Biochemist: The target is a bacterial BrnT family toxin: MKIEYAPDKAAANSSNHEGVTFEEAKQVLLDPYVLTREDVDADGEQRFVSLGMGDKGRILIVVWTLRGDFVRLISAWKANQPQKKRYEQQF

The starting minibinder is: MTEAEARRLIARATELHQQFRRRGEVPPDGRREFLDIVARLSRDPKQRAVAEIFANWLERLEEDLASQ

Structural biologist: All structures and outcomes here are computed predictions, with no binding measurements behind them.

Biochemist: What does serine in place of the binder's Ile10 do?

Structural biologist: Predicted affinity is essentially unchanged. This helix 1 position goes from hydrophobic to small and polar, but neither version settles reliably on the target, so there are no contacts to compare. The starting design remains the current lead.

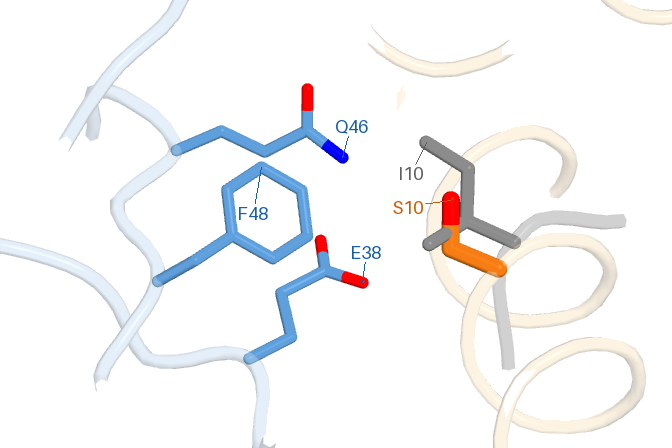
Serine in place of Ile10, with the old side chain gray, the new one orange, and target Glu38, Gln46 and Phe48 blue. In every panel, a dashed line is a polar contact in that particular model; the description keeps to bonds found in a majority of the models.

Biochemist: And threonine in place of Leu61, in helix 3?

Structural biologist: That variant is predicted to bind more weakly, so leucine stays. Threonine is smaller, more polar and less suited to a helix, which may matter, but both binders are placed too uncertainly to blame any contact.

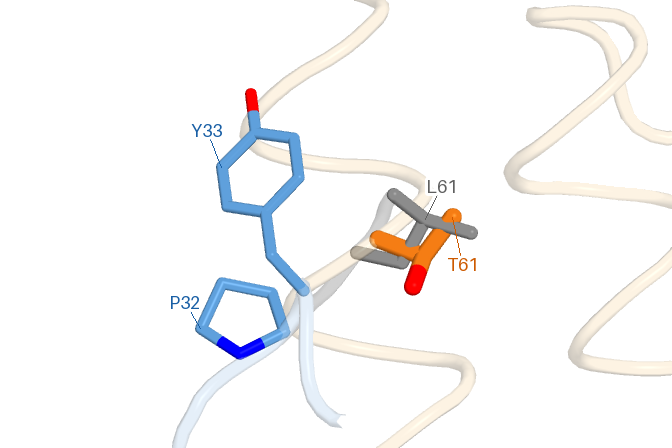
Threonine in place of Leu61, with target Pro32 and Tyr33.

Biochemist: What about lysine in place of Glu52?

Structural biologist: It is expected to reduce affinity and is dropped. The substitution reverses a charge on helix 3, but without a dependable binding geometry before or after, the cause is unclear.

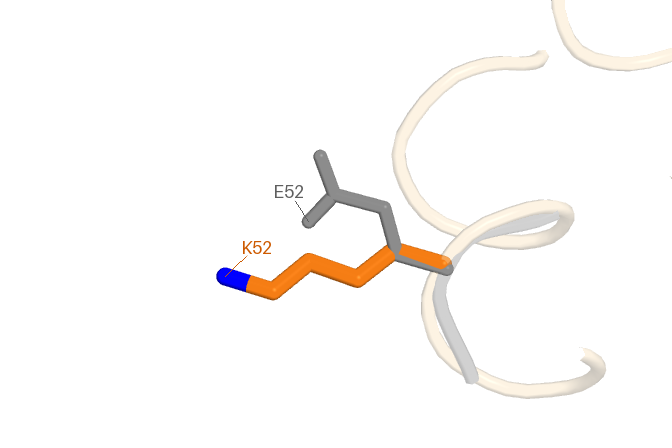
Lysine in place of Glu52, with the old binder overlaid on the new pose and no target residue near enough to draw.

Biochemist: How does valine in place of Arg21 fare?

Structural biologist: Predicted affinity increases greatly, and this variant becomes the current lead. Where the arginine version has no well-defined placement, Val21 in helix 1 rests against the target's Tyr33 and Gln90. A compact hydrophobic side chain probably suits the surface around that aromatic ring better than a long, charged one that is costly to remove from water.

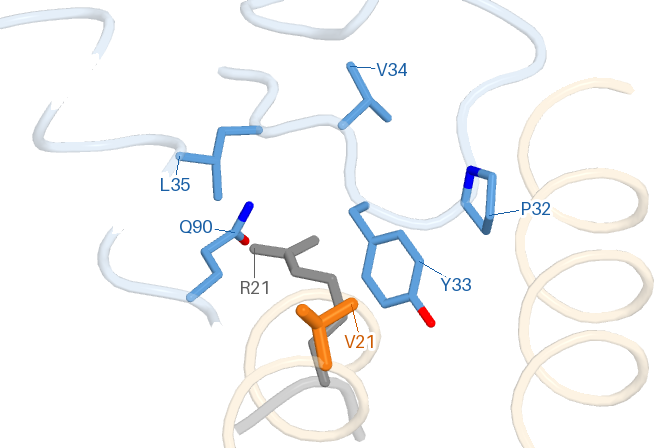
Valine in place of Arg21, with target Pro32, Tyr33, Val34, Leu35 and Gln90.

Biochemist: Suppose we have proline in place of Arg48, together with glutamine in place of Glu52.

Structural biologist: The pair is predicted to destabilize the complex and is not kept. Arg48, early in helix 3, only grazes target Asp69, whereas proline lies against Gly68 and Asp69, and binder Ala49 gains a backbone-to-backbone hydrogen bond with target Gly68. Gln52 meets target Met1 as glutamate does. These contacts don't explain the decline, and neither substitution can be singled out.

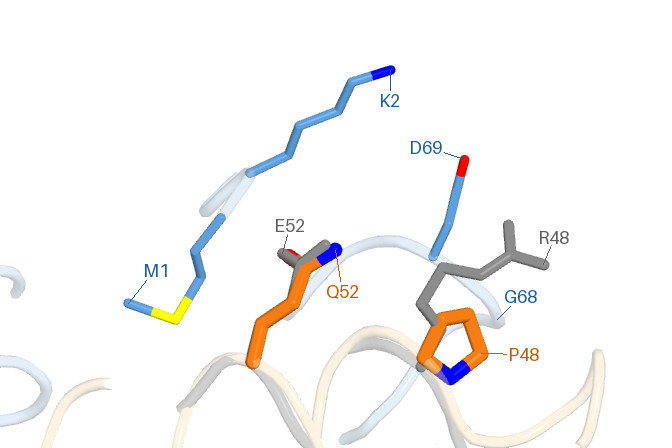
Proline in place of Arg48 and glutamine in place of Glu52, with target Met1, Lys2, Gly68 and Asp69.

Biochemist: What happens with valine in place of Ile10?

Structural biologist: Predicted affinity decreases, so isoleucine stays. Both side chains contact target Phe48, but valine is a carbon smaller and may cover the ring less well. Elsewhere, binder Arg60 loses its hydrogen bond to the backbone of target Leu30. Serine's neutral result here says little about packing, since it comes from a binder with no settled position.

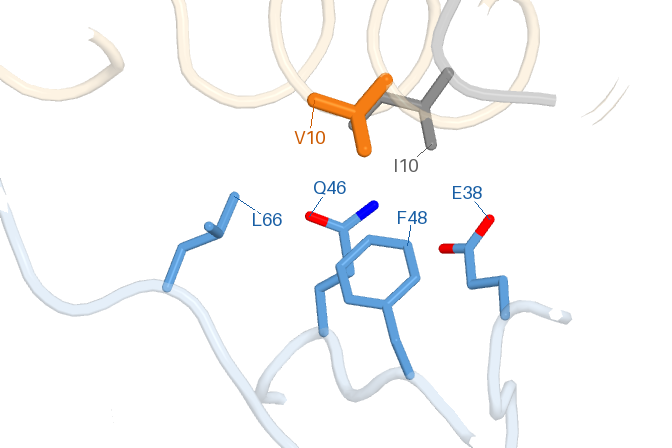
Valine in place of Ile10, with target Glu38, Gln46, Phe48 and Leu66.

Biochemist: And aspartate in place of Glu52?

Structural biologist: The variant is predicted to bind about as tightly, and the current lead stands. Aspartate keeps the negative charge but, being shorter, hardly reaches target Met1, which glutamate lies against. That contact seems to contribute little.

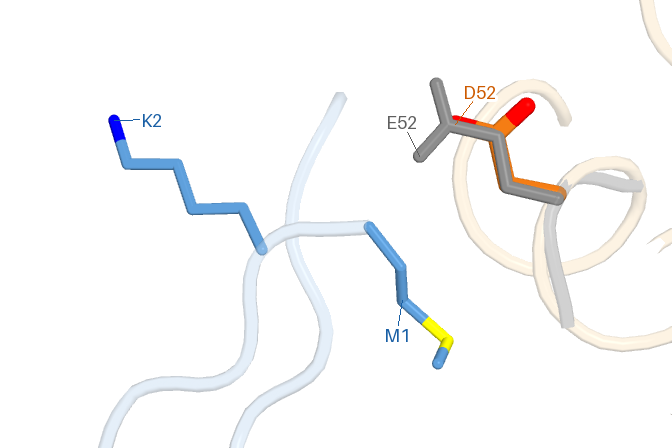
Aspartate in place of Glu52, with target Met1 and Lys2.

Biochemist: What does isoleucine in place of Leu61 give?

Structural biologist: A large decrease in predicted affinity, so leucine is retained. Both isomers sit against target Pro32 and Tyr33, so the contacts alone don't account for it. Isoleucine, like threonine, branches right next to the backbone, which may suit this helix or this surface less well than leucine's shape.

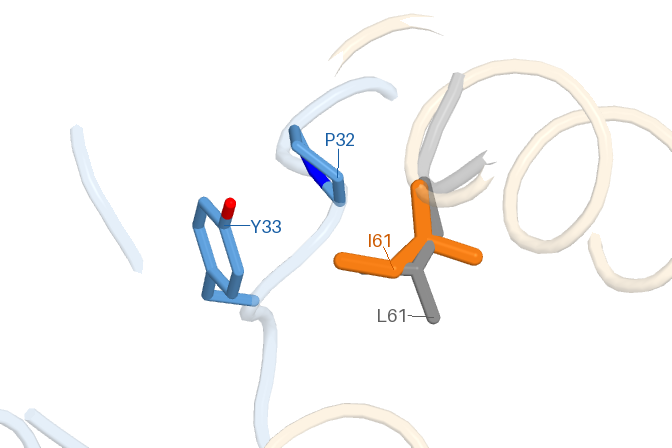
Isoleucine in place of Leu61, with target Pro32 and Tyr33.

Biochemist: How about methionine in place of Asp64?

Structural biologist: This is expected to reduce affinity and is set aside. Asp64, late in helix 3, both touches target Tyr33 and hydrogen bonds to it. Methionine spreads over Pro32 and Tyr33 but gives up that bond, and the added nonpolar contact apparently fails to compensate.

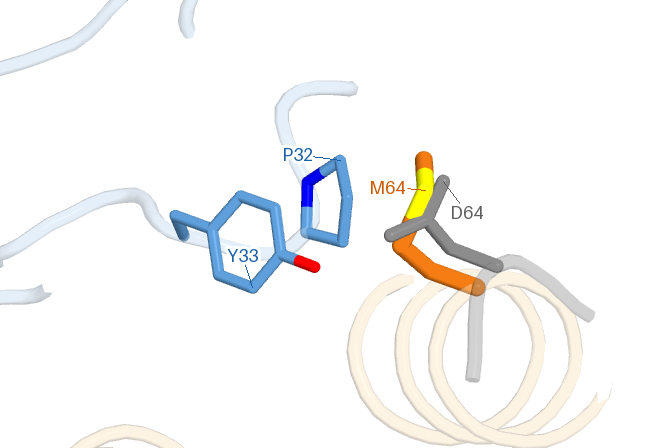
Methionine in place of Asp64, with target Pro32 and Tyr33.

Biochemist: Take methionine in place of Trp57, plus tyrosine in place of Leu65.

Structural biologist: Together they are predicted to destabilize the complex severely, and neither is kept. Trp57 in helix 3 covers target Val34 and Thr36 and hydrogen bonds to the backbone of Leu29. Methionine, lacking the broad ring and its NH donor, retains only Val34, and binder Ile53 also loses contact with target Trp64. Position 65 just brushes target Tyr33 either way. Losing tryptophan looks the likelier cause, though this variant doesn't isolate it.

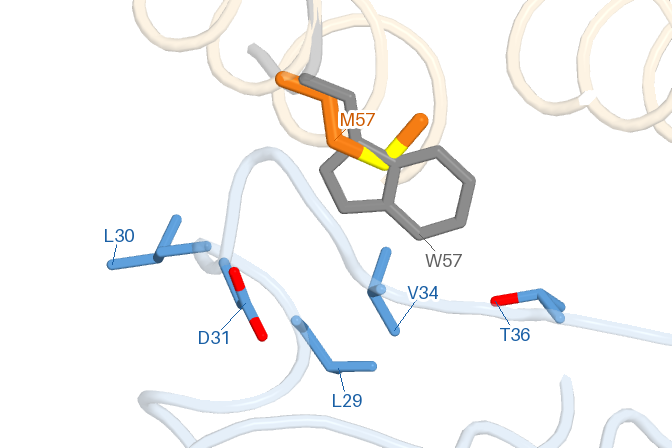
Methionine in place of Trp57, with target Leu29, Leu30, Asp31, Val34 and Thr36.

Biochemist: What of threonine in place of Gln18, with glutamate in place of Asn56?

Structural biologist: The variant is predicted to bind more weakly, leaving the current lead as it is. In helix 1, threonine preserves glutamine's hydrogen bond to the backbone of target Thr36 but loses its contact with Leu35. In helix 3, Asn56 only skims target Leu29 and Leu30, while glutamate presses against Met1 and Leu30. Binder Arg60 also loses its bond to the Leu30 backbone. The lost contacts, or a charge beside hydrophobic side chains, could be responsible.

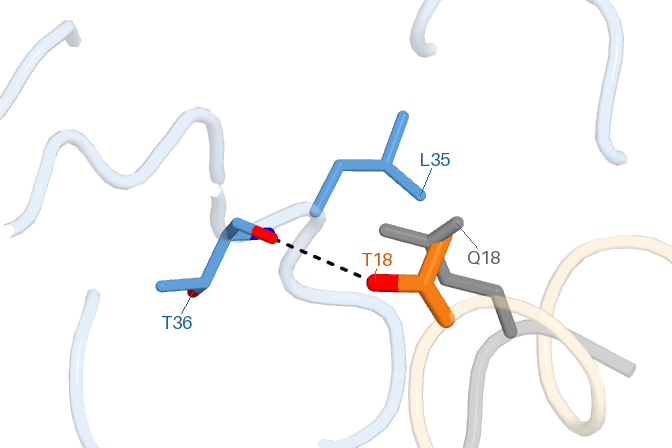
Threonine in place of Gln18, with target Leu35 and Thr36.

Biochemist: And methionine in place of Glu52?

Structural biologist: Predicted affinity decreases, so glutamate stays. Either residue lies against target Met1, and the contacts offer no clear reason for the difference.

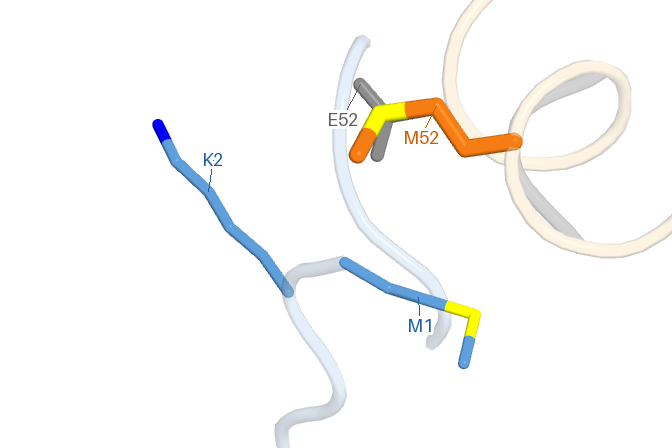
Methionine in place of Glu52, with target Met1 and Lys2.

Biochemist: What does leucine in place of Val50 do?

Structural biologist: It is expected to enhance affinity, and it joins Val21 in the current lead. From helix 3, valine reaches only target Leu66, whereas leucine also reaches Phe48 and Trp64. The longer side chain probably fills this hydrophobic patch on the target's strands more completely. The gain comes even though binder Arg7 loses its packing and salt bridge with target Glu38.

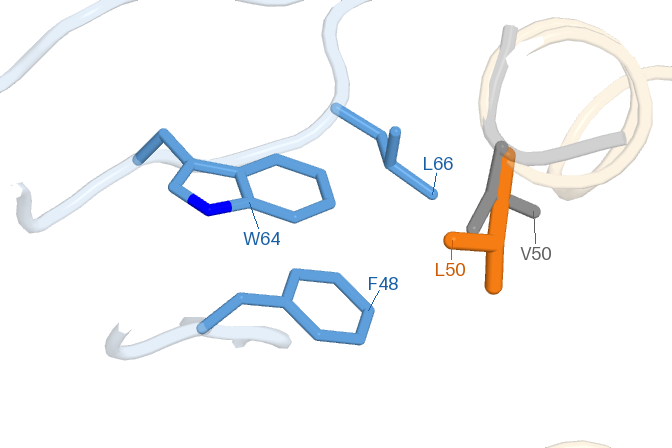
Leucine in place of Val50, with target Phe48, Trp64 and Leu66.

Biochemist: How about leucine in place of Ile10, combined with arginine in place of Leu61?

Structural biologist: That variant is predicted to bind far more weakly and is dropped. In the current lead, Ile10 contacts target Phe48, and Leu61 contacts target Pro32 and Tyr33. With both replaced, the binder can no longer be placed reliably. Arginine plausibly disrupts a nonpolar contact that already looks sensitive to shape, but Leu10 may contribute too.

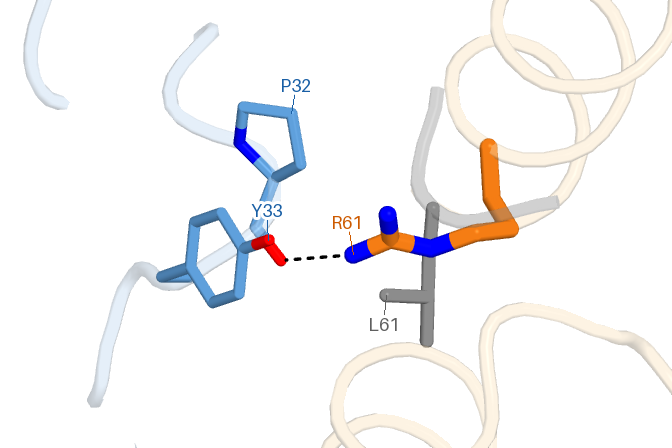
Arginine in place of Leu61, with target Pro32 and Tyr33.

Biochemist: What about tyrosine in place of Glu52?

Structural biologist: Predicted affinity holds about level, so the current lead keeps glutamate. Here Glu52 makes only glancing contact with target Met1, and tyrosine does no more. Since both aspartate and tyrosine are tolerated, neither charge nor size alone explains the results at this position.

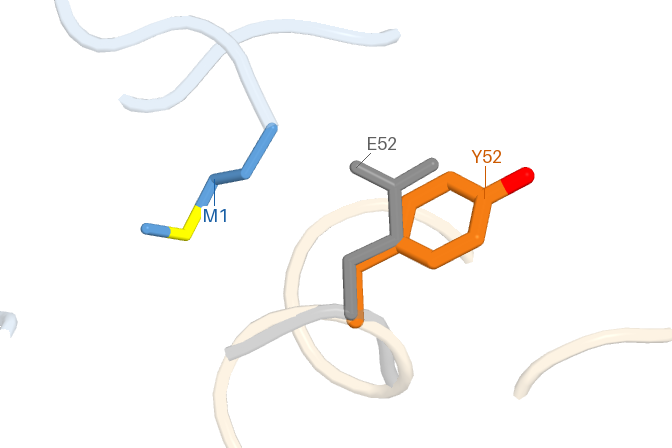
Tyrosine in place of Glu52, with target Met1.

Biochemist: And alanine in place of Asp64?

Structural biologist: It is predicted to destabilize the complex, so aspartate stays. Alanine forfeits the hydrogen bond and close contact with target Tyr33, and scarcely reaches that residue or Pro32. Both a small and a large nonpolar replacement fare worse, which suggests that the hydrogen bond matters.

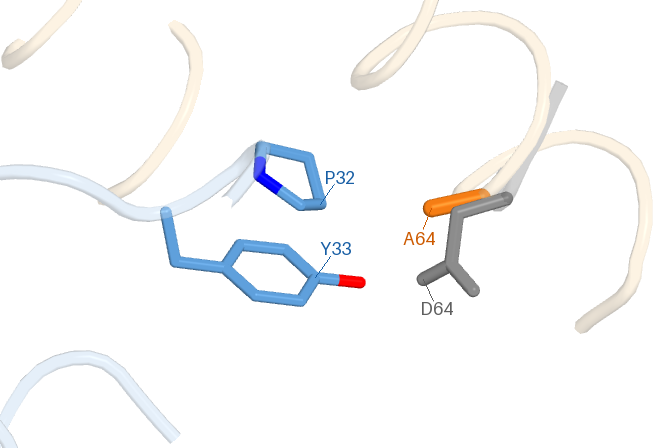
Alanine in place of Asp64, with target Pro32 and Tyr33.

Biochemist: What happens with leucine in place of Ile53 and isoleucine in place of Asn56?

Structural biologist: The pair is predicted to stabilize the complex, and both enter the current lead. In helix 3, Leu53 meets target Met1, Trp64 and Val71, just as isoleucine does. Position 56 stays at the margin, grazing target Met1 and Leu30 but no longer Leu29. Binder Glu52 gains closer contact with Met1, while binder Leu61 loses target Pro32. A better fit to this hydrophobic surface is possible, but the contacts give no clear explanation, and neither substitution can take the credit alone.

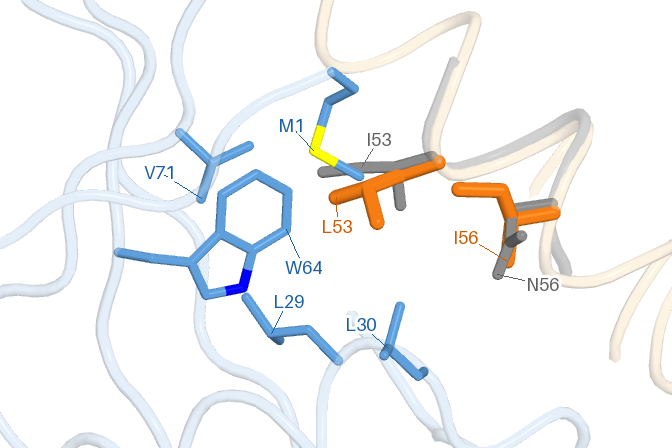
Leucine in place of Ile53 and isoleucine in place of Asn56, with target Met1, Leu29, Leu30, Trp64 and Val71.

Biochemist: Which design ranks best overall?

Structural biologist: The one carrying Val21, Leu50, Leu53 and Ile56. It is predicted to bind far more tightly than the start, with a confidently modelled interface. Its sequence is: MTEAEARRLIARATELHQQFVRRGEVPPDGRREFLDIVARLSRDPKQRALAELFAIWLERLEEDLASQ

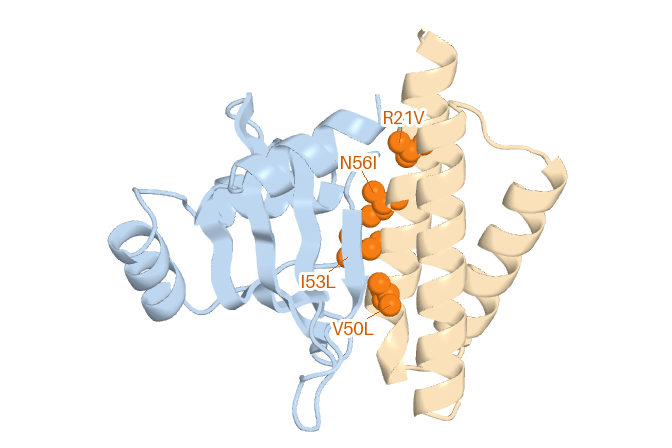
The whole final complex, with the target pale blue, the binder pale orange and side chains that differ from the start as orange spheres.

Biochemist: So what does this target want from a binder?

Structural biologist: The predictions favor well-shaped hydrophobic side chains on helices 1 and 3, supported by hydrogen bonds. Around target Tyr33, that means a compact valine at binder position 21, leucine at 61 and a hydrogen-bonding aspartate at 64. Over the target's strands, they favor binder Ile10 against Phe48, Leu50 against Phe48, Trp64 and Leu66, and Leu53 against Trp64 and Val71, though Leu53 is assessed only together with Ile56. Binder Trp57 supplies both a broad ring and a hydrogen bond to the target backbone.

The final model also has hydrogen bonds from binder His17 to the backbone of target Pro32 and from binder Gln47 to target Gln46, plus a salt bridge between binder Arg48 and target Asp69, but no variant isolates their value.

On the binder, the predictions argue against arginine at 21, valine at 10 or 50, isoleucine or threonine at 61, and nonpolar residues at 64. Arginine at 61 and removal of Trp57 look risky too, on the evidence of paired substitutions. Position 52 tolerates aspartate or tyrosine and disfavors lysine or methionine, with no replacement tried predicted to improve on glutamate.